Designing a nanobody against ribosomal protein uL18

A surface that mixes exposed tyrosine rings, polar side chains, bare backbone and positive charge poses a chemical problem: a binder must cover the nonpolar patches while replacing the hydrogen bonds that buried polar groups lose to water. The site on bacterial large ribosomal subunit protein uL18 was such a surface, made up of strands, their adjoining loops and part of a helix.

Target sequence: MRDKKKRKEELSEKRKKRVREKVKGNSLKPRLTVYKSLNHIYAQLIDDEEQSTLLGASSLSPEIRKSLNDKQNKTQISKTVGNYVAKLAKEKGIILVVFDRNRYRYHGRIRSLAEGAREGGLKF

Starting nanobody (VHH): QVQLVESGGGLVQPGRSLRLSCAASGYTISDAAVAWYRQAPGKQRELVASILLDGMTLYADSVKGRFTISRDNGKNTVYLQMNSLKPEDTAVYYCNVPDYDYWGQGTQVTVSS

Here is the predicted structure of the unmutated complex.
């Protein structure tokens, strides 16, 4: 296994903590946070006041994983995950969220997820 | 030579608990996200729970509040604590490292009176 990956995680954790101190959500306007890995993307709506996850979606669902084939599909899949998290949110009556990009730049897979969430009806 | 070995399955009555273990060898379990999937007879495999590098967890709605995924880096093992088991939880449970598509052999969980 590669020690370099663990160092990157540690640095990433420090930056994420800094961002979380500025971005918080609650049950009425939860925090839409994202995490991406080499081949997958994850999104959660978090109630920071109760410290609970209200809902989440990821590219780990079998239907989405069957569609993964190369790097070009990752942005489309990220948009699909964004749409799905928005669908789940609407079923629970959640429309307004605070977007938390963590340490990631707003482009590529992160932007695609956010665009999918907006198309699915989330406002942020 | 990466191996994921699930254990802890069995036959239990509704309302009881089981803890599944996924022991890894040839791979450091803290280096990537780890997920539990399950597949009931005649159904498609479904995502049950995942734990990310930063320790954040995701659960399927059908198990939220009853199941807990956790990781013990010292034992190189991921756990799925399953409380308040229901007949619809009956399935083969698989441990997976999604980024590298490593899978275990699965462990059977049967919830039946």
């Amino acid at each position: 296994m590669r020690d370099k990956k663990k160092r990157k995680e540690e640095l990433s954790e420090k930056r994420k903590k800094r961002v979380r101190e500025k971005v918080k959500g609650n049950s009425l306007k939860p925090r839409l946070t994202v995490y991406k890995s080499l081949n997958h993307i994850y999104a959660q709506l978090i109630d920071d006041e109760e410290q609970s996850t209200l809902l989440g979606a990821s590219s780990l669902s079998p239907e989405i994983r069957k569609s993964l084939n190369d790097k070009q599909n990752k942005t489309q899949i990220s948009k699909t995950v964004g749409n799905y998290v928005a669908k789940l949110a609407k079923e629970k009556g959640i429309i307004l969220v605070v977007f938390d990009r963590n340490r990631y730049r707003y482009h590529g897979r992160i932007r695609s997820l956010a665009e999918g969430a907006r198309e699915g009806g989330l406002k942020f | 030579q990466v191996q994921l070995v699930e254990s802890g399955g069995g036959l239990v009555q509704p309302g009881r608990s089981l803890r599944l273990s996924c022991a890894a060898s040839g791979y450091t379990i803290s280096d990537a996200a780890v997920a539990w999937y399950r597949q009931a007879p005649g159904k498609q495999r479904e995502l049950v729970a995942s734990i990310l590098l930063d320790g954040m967890t995701l659960y399927a709605d059908s198990v939220k509040g009853r199941f807990t995924i956790s990781r013990d880096n010292g034992k190189n093992t991921v756990y799925l604590q399953m409380n308040s088991l229901k007949p619809e939880d009956t399935a083969v449970y698989y441990c997976n490292v999604p980024d590298y598509d490593y899978w275990g052999q699965g462990t059977q969980v049967t919830v039946s009176s």

Every structure and outcome here was computed, so all statements about binding are predictions and none is a measurement. Residues are numbered sequentially along each chain, without an antibody numbering scheme. All substitutions were in the binder, and each variant was compared with the working design, the best one up to that point.

1. G26L changed a CDR1 glycine with no stable target contact. D99M changed a CDR3 aspartate that hydrogen-bonded to target S37, L38 and N39 and lay against L38. Predicted binding was greatly reduced. The model found no reliable pose, perhaps because methionine could not reproduce the aspartate's side-chain hydrogen bonds.

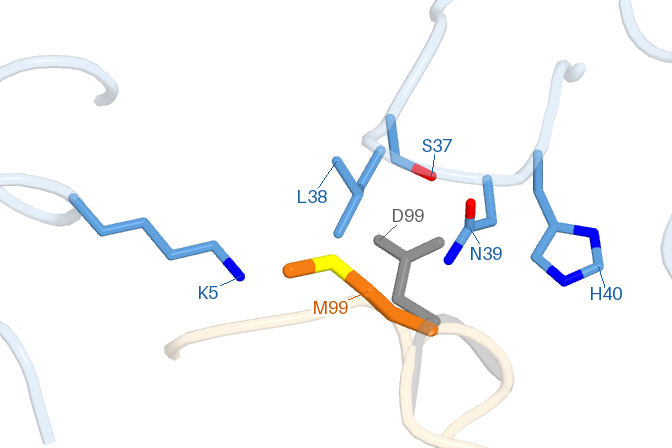
D99M overlaid on the earlier pose near target S37, L38 and N39, with the old side chain gray, the new one orange and the target blue. Each close-up shows one of several predicted models, with close polar atoms joined by dashes; a bond that most other predictions lack is treated as absent in the text.

2. D99S shortened the same aspartate, and Y100I replaced a neighbor that grazed target L38. The variant was far less likely to bind, by the model. Its placement was uncertain; serine was polar but may have been too short to bridge the loop.

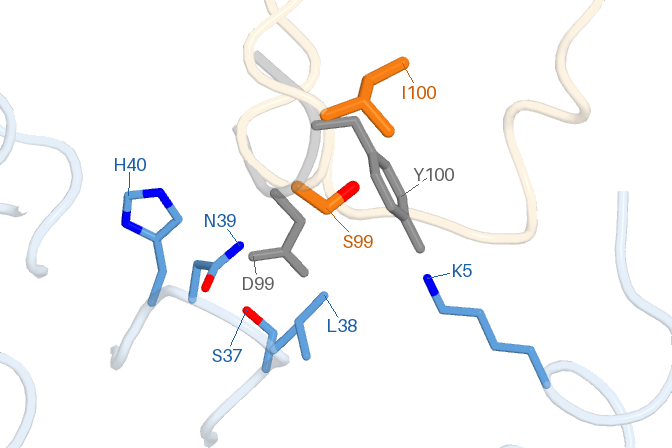
D99S and Y100I overlaid on the earlier pose near target S37, L38 and N39.

3. N96D, P98Q and D101E altered CDR3. N96 had hydrogen-bonded to target R65, D101 had formed a salt bridge with it, and P98 had rested on target H40 and L60. Predicted binding fell sharply, with no dependable pose. Both acids could in principle pair with arginine, so losing proline's rigid ring was a plausible cause.

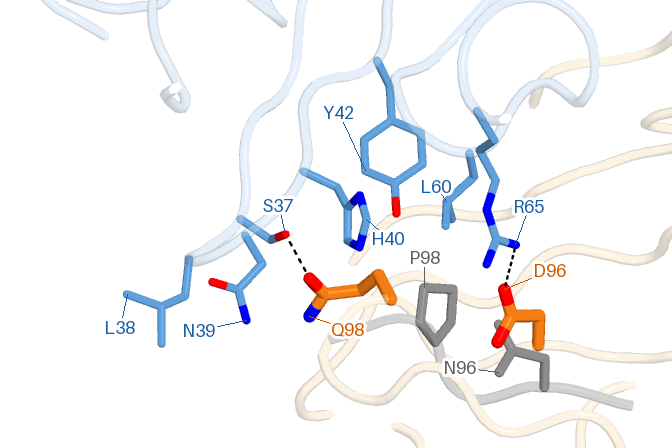
P98Q and N96D near target H40, L60 and R65.

4. G26T changed the noncontacting glycine, while L58N replaced a CDR2 leucine lying across target Q44 and G56. The model made binding much less likely and settled on no clear arrangement. Asparagine probably covered the strands poorly, though CDR1 may also have needed glycine's flexibility.

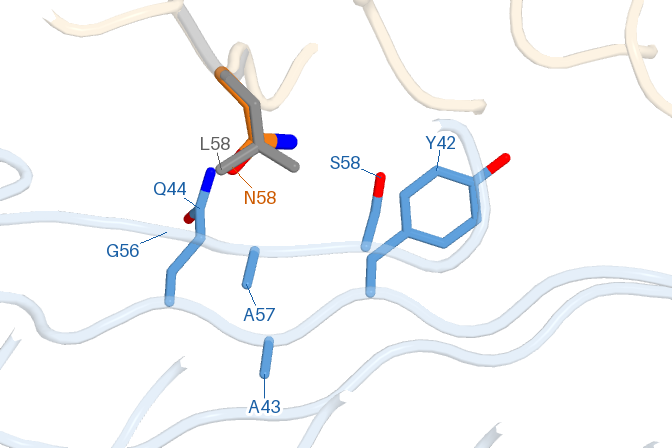
L58N overlaid on the earlier pose near target Q44 and G56.

5. A33N enlarged a CDR1 alanine that brushed target Y42, D54G removed a CDR2 salt bridge to target K16, and D99T replaced the loop-binding aspartate. Predicted binding was greatly reduced. No convincing complex emerged, and losing the carboxylate at 99 was again a suspect.

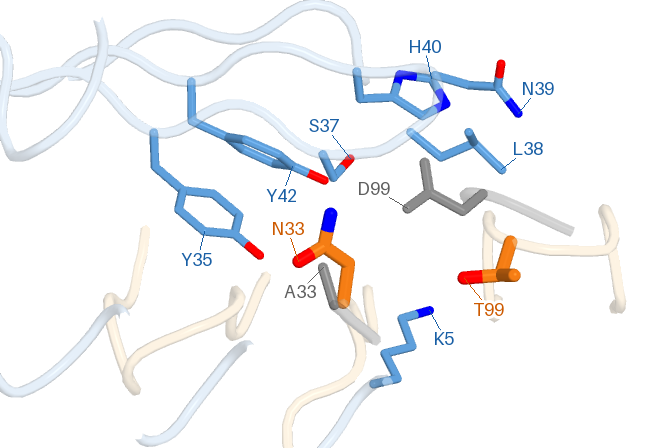
D99T and A33N overlaid on the earlier pose near target S37, N39 and Y42.

6. Y27R changed a CDR1 residue without lasting target contact, A35P one that skimmed target L60, and T57R one whose backbone hydrogen-bonded to target Q44. By the model, this variant was far less likely to bind. Its pose was unresolved. Proline may have distorted a binder strand, and added arginines may have been unwelcome on a basic target.

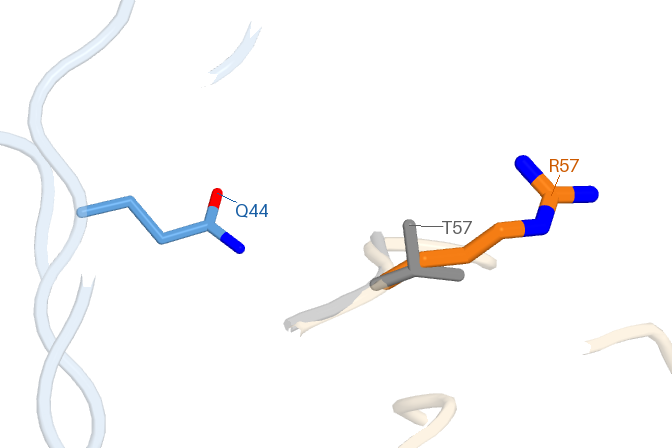
T57R overlaid on the earlier pose near target Q44.

7. A33F enlarged the alanine near target Y42, and L53K replaced a CDR2 leucine resting on target Y35. Predicted binding dropped steeply. Without a trustworthy pose, crowding by phenylalanine and loss of nonpolar cover on Y35 were both possible explanations.

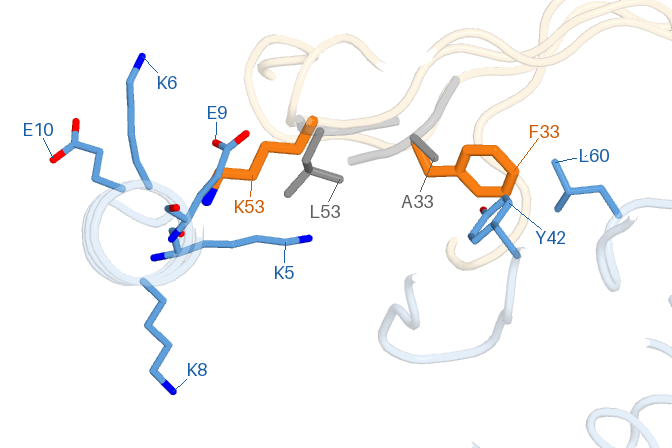
L53K and A33F overlaid on the earlier pose near target E9, Y42 and L60.

8. L53K, L58S and D99L replaced the residues on target Y35, on target Q44 and G56, and on the target's S37–N39 loop, respectively. Binding became much less likely in the model, which could not place the binder reliably. Polar groups on nonpolar patches, and leucine at a polar site, probably mismatched the surface.

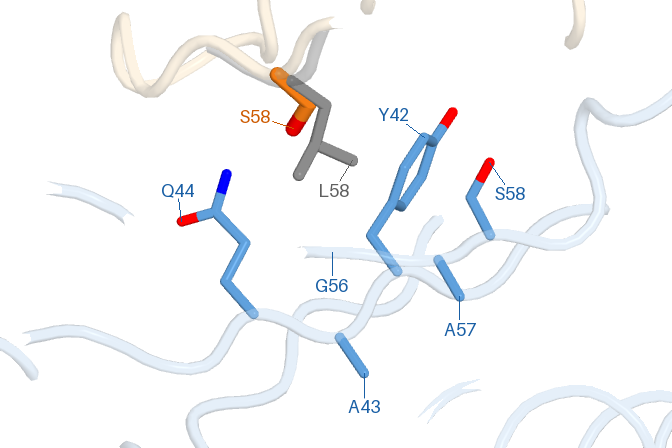
L58S overlaid on the earlier pose near target Q44 and G56.

9. L52H changed a CDR2 leucine touching target Y35 and Y42, and D99M again replaced the aspartate at the target loop. The result was a large reduction in predicted binding. No secure pose remained, and histidine's effect could not be separated from the lost aspartate's.

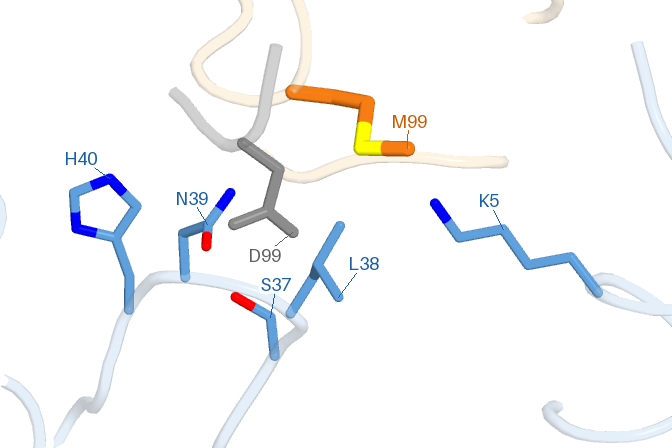
D99M overlaid on the earlier pose near target S37, L38 and N39.

10. Y27V changed the noncontacting tyrosine, L58R the leucine over target Q44 and G56, and Y100D the tyrosine at the edge of target L38. The variant was far less likely to bind, by the model, and had no settled pose. Burying arginine against the strands may have been costly.

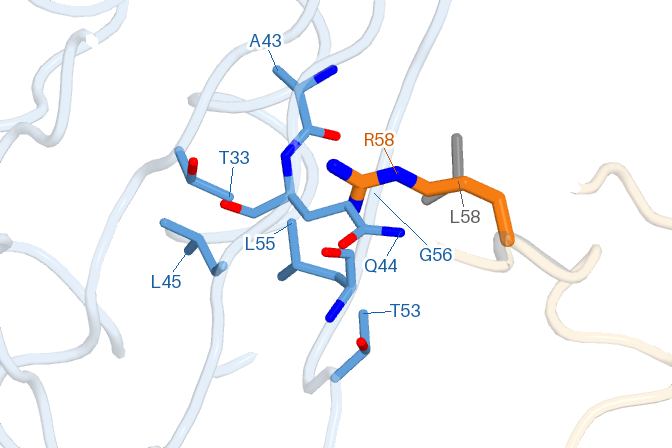
L58R overlaid on the earlier pose near target Q44, L55 and G56.

11. Y27W kept an aromatic at the noncontacting position, while N96W replaced a hydrogen-bond partner of target R65. Predicted binding was strongly reduced. The complex was poorly defined, possibly because tryptophan was too bulky for the asparagine's space.

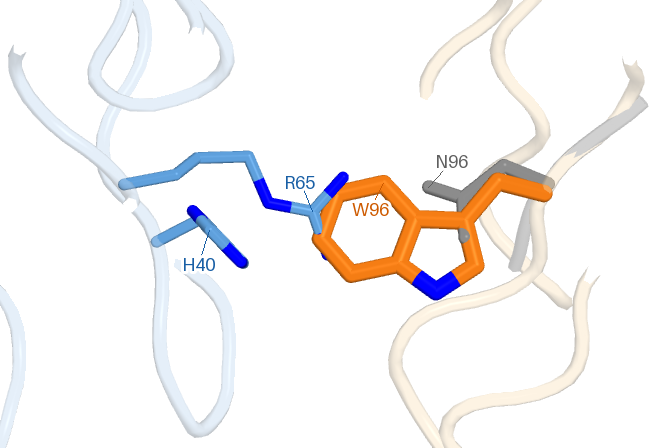
N96W overlaid on the earlier pose near target H40 and R65.

12. L52F and L58Y put rings in place of the leucines on target Y35 and Y42 and on target Q44 and G56. The model rated binding far less likely and gave no dependable pose. Shape seemed to matter as well as hydrophobicity, since at least one ring apparently did not fit.

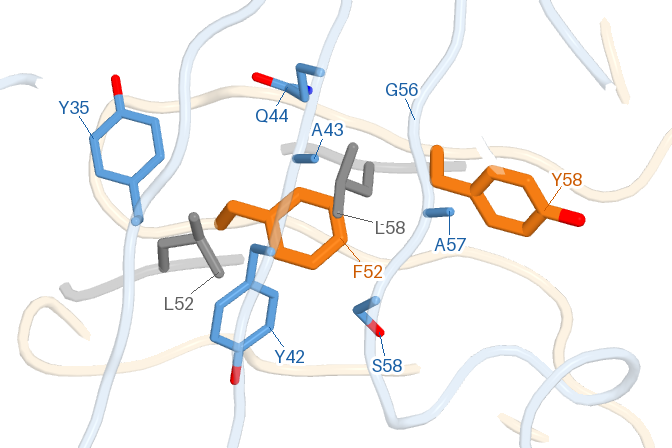
L58Y and L52F near target Y35, Y42, Q44 and G56.

13. L52I and L53M changed the leucines on target Y35, the former also touching target Y42, and D54K reversed the charge paired with target K16. Predicted binding was improved, and this became the working design. I52 and M53 kept those tyrosine contacts, while binder L58 gained target A57 and binder Y100 settled against target L38. K54 lost the salt bridge and sat near the like charge of target R103. Better nonpolar fit may have outweighed that repulsion, but no substitution was isolated.

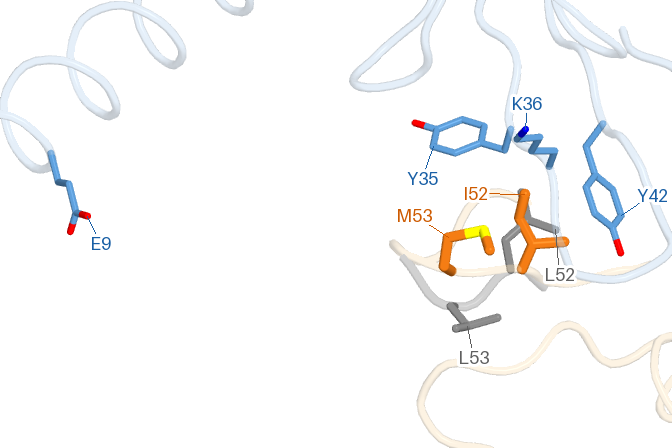
L52I and L53M near target Y35, K36 and Y42.

14. I52W, P98S and Y100F replaced residues lying on target Y35 and Y42, on target H40 and L60, and on target L38, respectively. Predicted binding was greatly reduced, leaving no credible pose. Tryptophan may have overfilled position 52, or serine may have loosened CDR3.

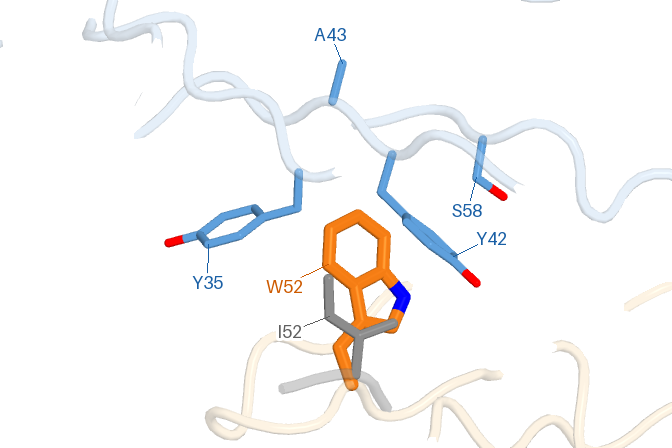
I52W overlaid on the earlier pose near target Y35 and Y42.

15. P98F, D99S and Y100S rewrote the CDR3 stretch touching target S37 through H40 and L60. By the model, binding was much less likely. The binder's position became uncertain, probably because the loop lost its shape and its hydrogen bonding together.

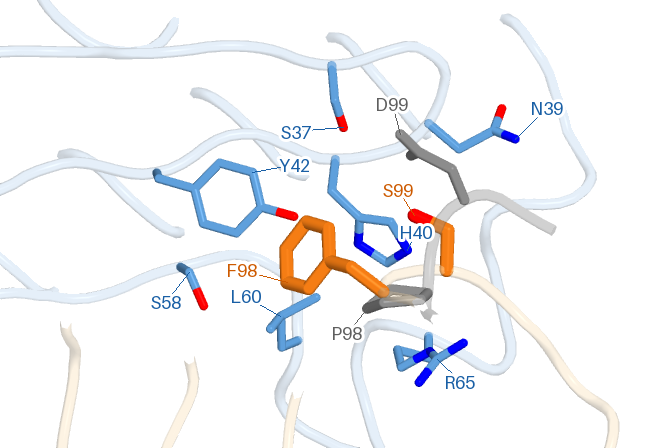
D99S and P98F overlaid on the earlier pose near target S37, N39, H40 and L60.

16. K54W replaced the lysine near target R103, and M56A trimmed a methionine on target Y35 and Q44. Predicted binding was essentially unchanged, so neither was kept. W54 lay against target Y35, N102, R103 and Y104, while A56 touched only Y35. Binder M53 gained target S37, and binder L58 traded target A57 for Y42. Tryptophan's gains may have offset alanine's losses, or both may have mattered little.

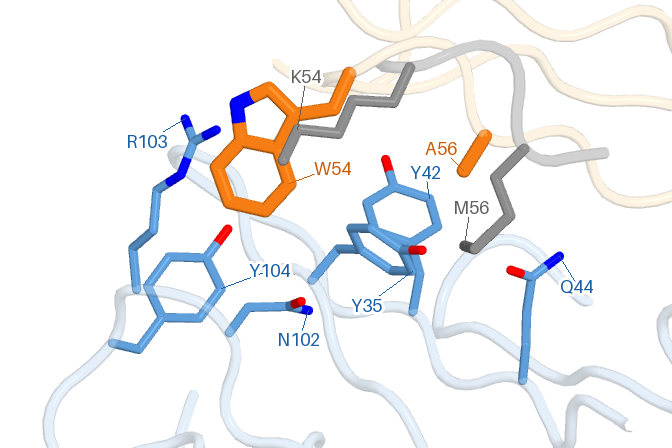
K54W and M56A near target Y35, Q44, R103 and Y104.

17. K54D restored the original aspartate at the position near target R103, M56D charged the residue on target Y35 and Q44, and N96W replaced the asparagine that had initially bonded to target R65. Predicted binding fell heavily, and no clear pose emerged. A buried acid at 56 or bulk at 96 was the likelier cause, since D54 had been tolerated before.

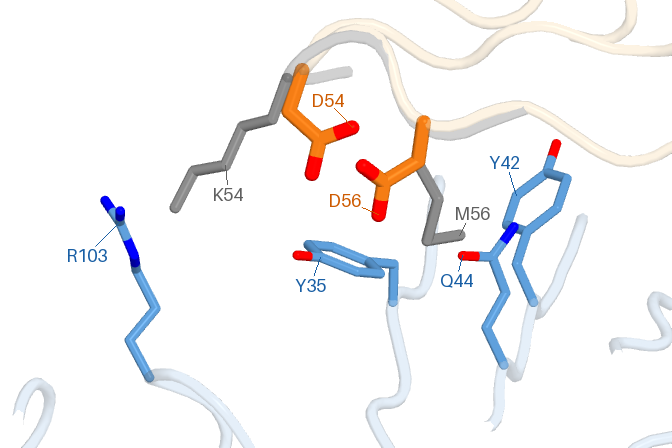
M56D and K54D overlaid on the earlier pose near target Y35, Q44 and R103.

18. M56I changed the methionine on target Y35 and Q44, and L58M the leucine now on target G56 and A57. The variant was more likely to bind, by the model, and became the working design. I56 kept Y35 but gave up Q44, while M58 spanned target Y42, Q44, G56 and A57. Methionine's flexible chain may have followed the strands more closely, although the pair shared the credit.

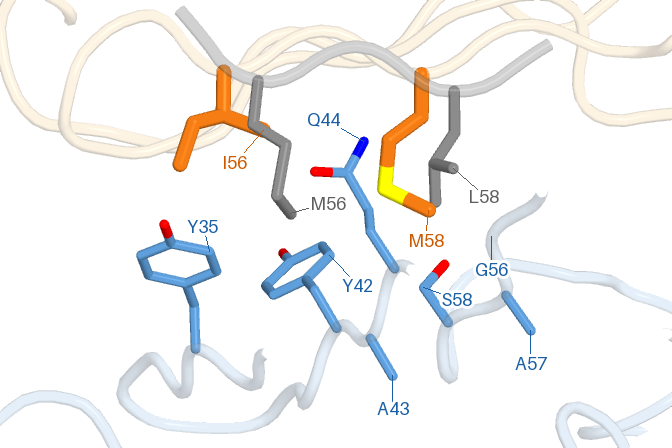
L58M and M56I near target Y35, Y42, Q44, G56 and A57.

19. I56T changed the residue on target Y35, T57K the one whose backbone bonded to target Q44, and D99G the aspartate at the target's S37–N39 loop. Predicted binding was greatly reduced. The model offered no reliable complex, plausibly because glycine removed the carboxylate and threonine weakened the nonpolar cover.

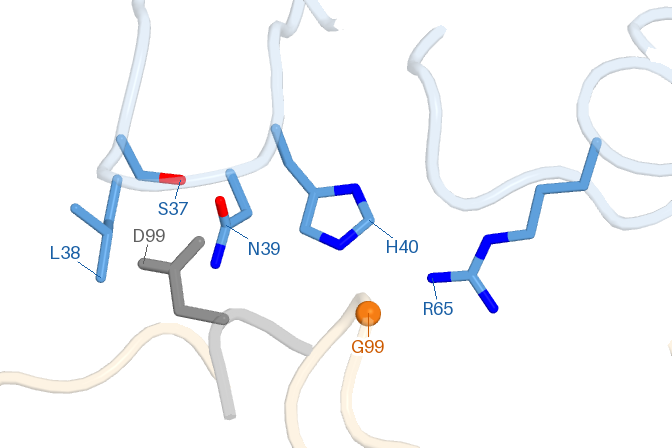
D99G overlaid on the earlier pose near target S37, L38 and N39.

The best design was variant 18, carrying L52I, L53M, D54K, M56I and L58M. Its interface was modelled with confidence, and its predicted binding was greatly improved over the start.

Final sequence: QVQLVESGGGLVQPGRSLRLSCAASGYTISDAAVAWYRQAPGKQRELVASIIMKGITMYADSVKGRFTISRDNGKNTVYLQMNSLKPEDTAVYYCNVPDYDYWGQGTQVTVSS

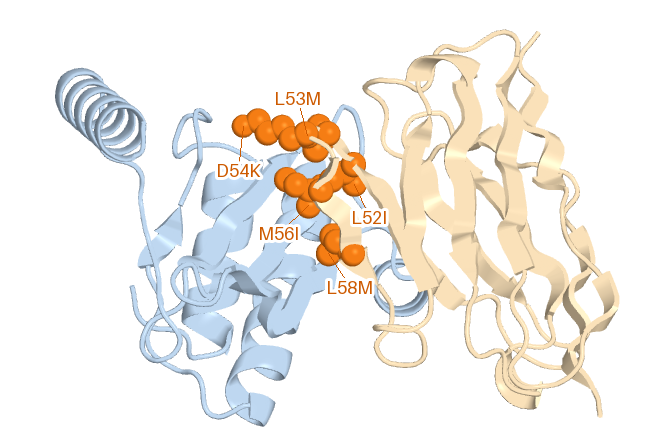
The final complex, with the target pale blue, the binder pale orange and the side chains changed from the start as orange spheres.

For this target, the predictions favored nonaromatic, hydrophobic side chains in CDR2: I52, M53 and I56 around target Y35, and M58 across target Y42, Q44, G56 and A57. Position 54 accepted varied chemistry, and its salt bridge was dispensable. In CDR3 they favored P98 against target H40 and L60, D99 hydrogen-bonding to the target's S37–N39 loop, and Y100 on target L38. Framework Y37 bonded to the backbone of target L60, framework L47 covered that residue, and the backbone of binder T57 bonded to target Q44. The starting contacts with target R65 were absent from the final model.

The predictions argued against replacing D99 or P98, against rings at 52 or 58, and against polar or charged residues at 52, 53, 56 or 58. Because every variant combined substitutions, these preferences remained inferences from recurring patterns.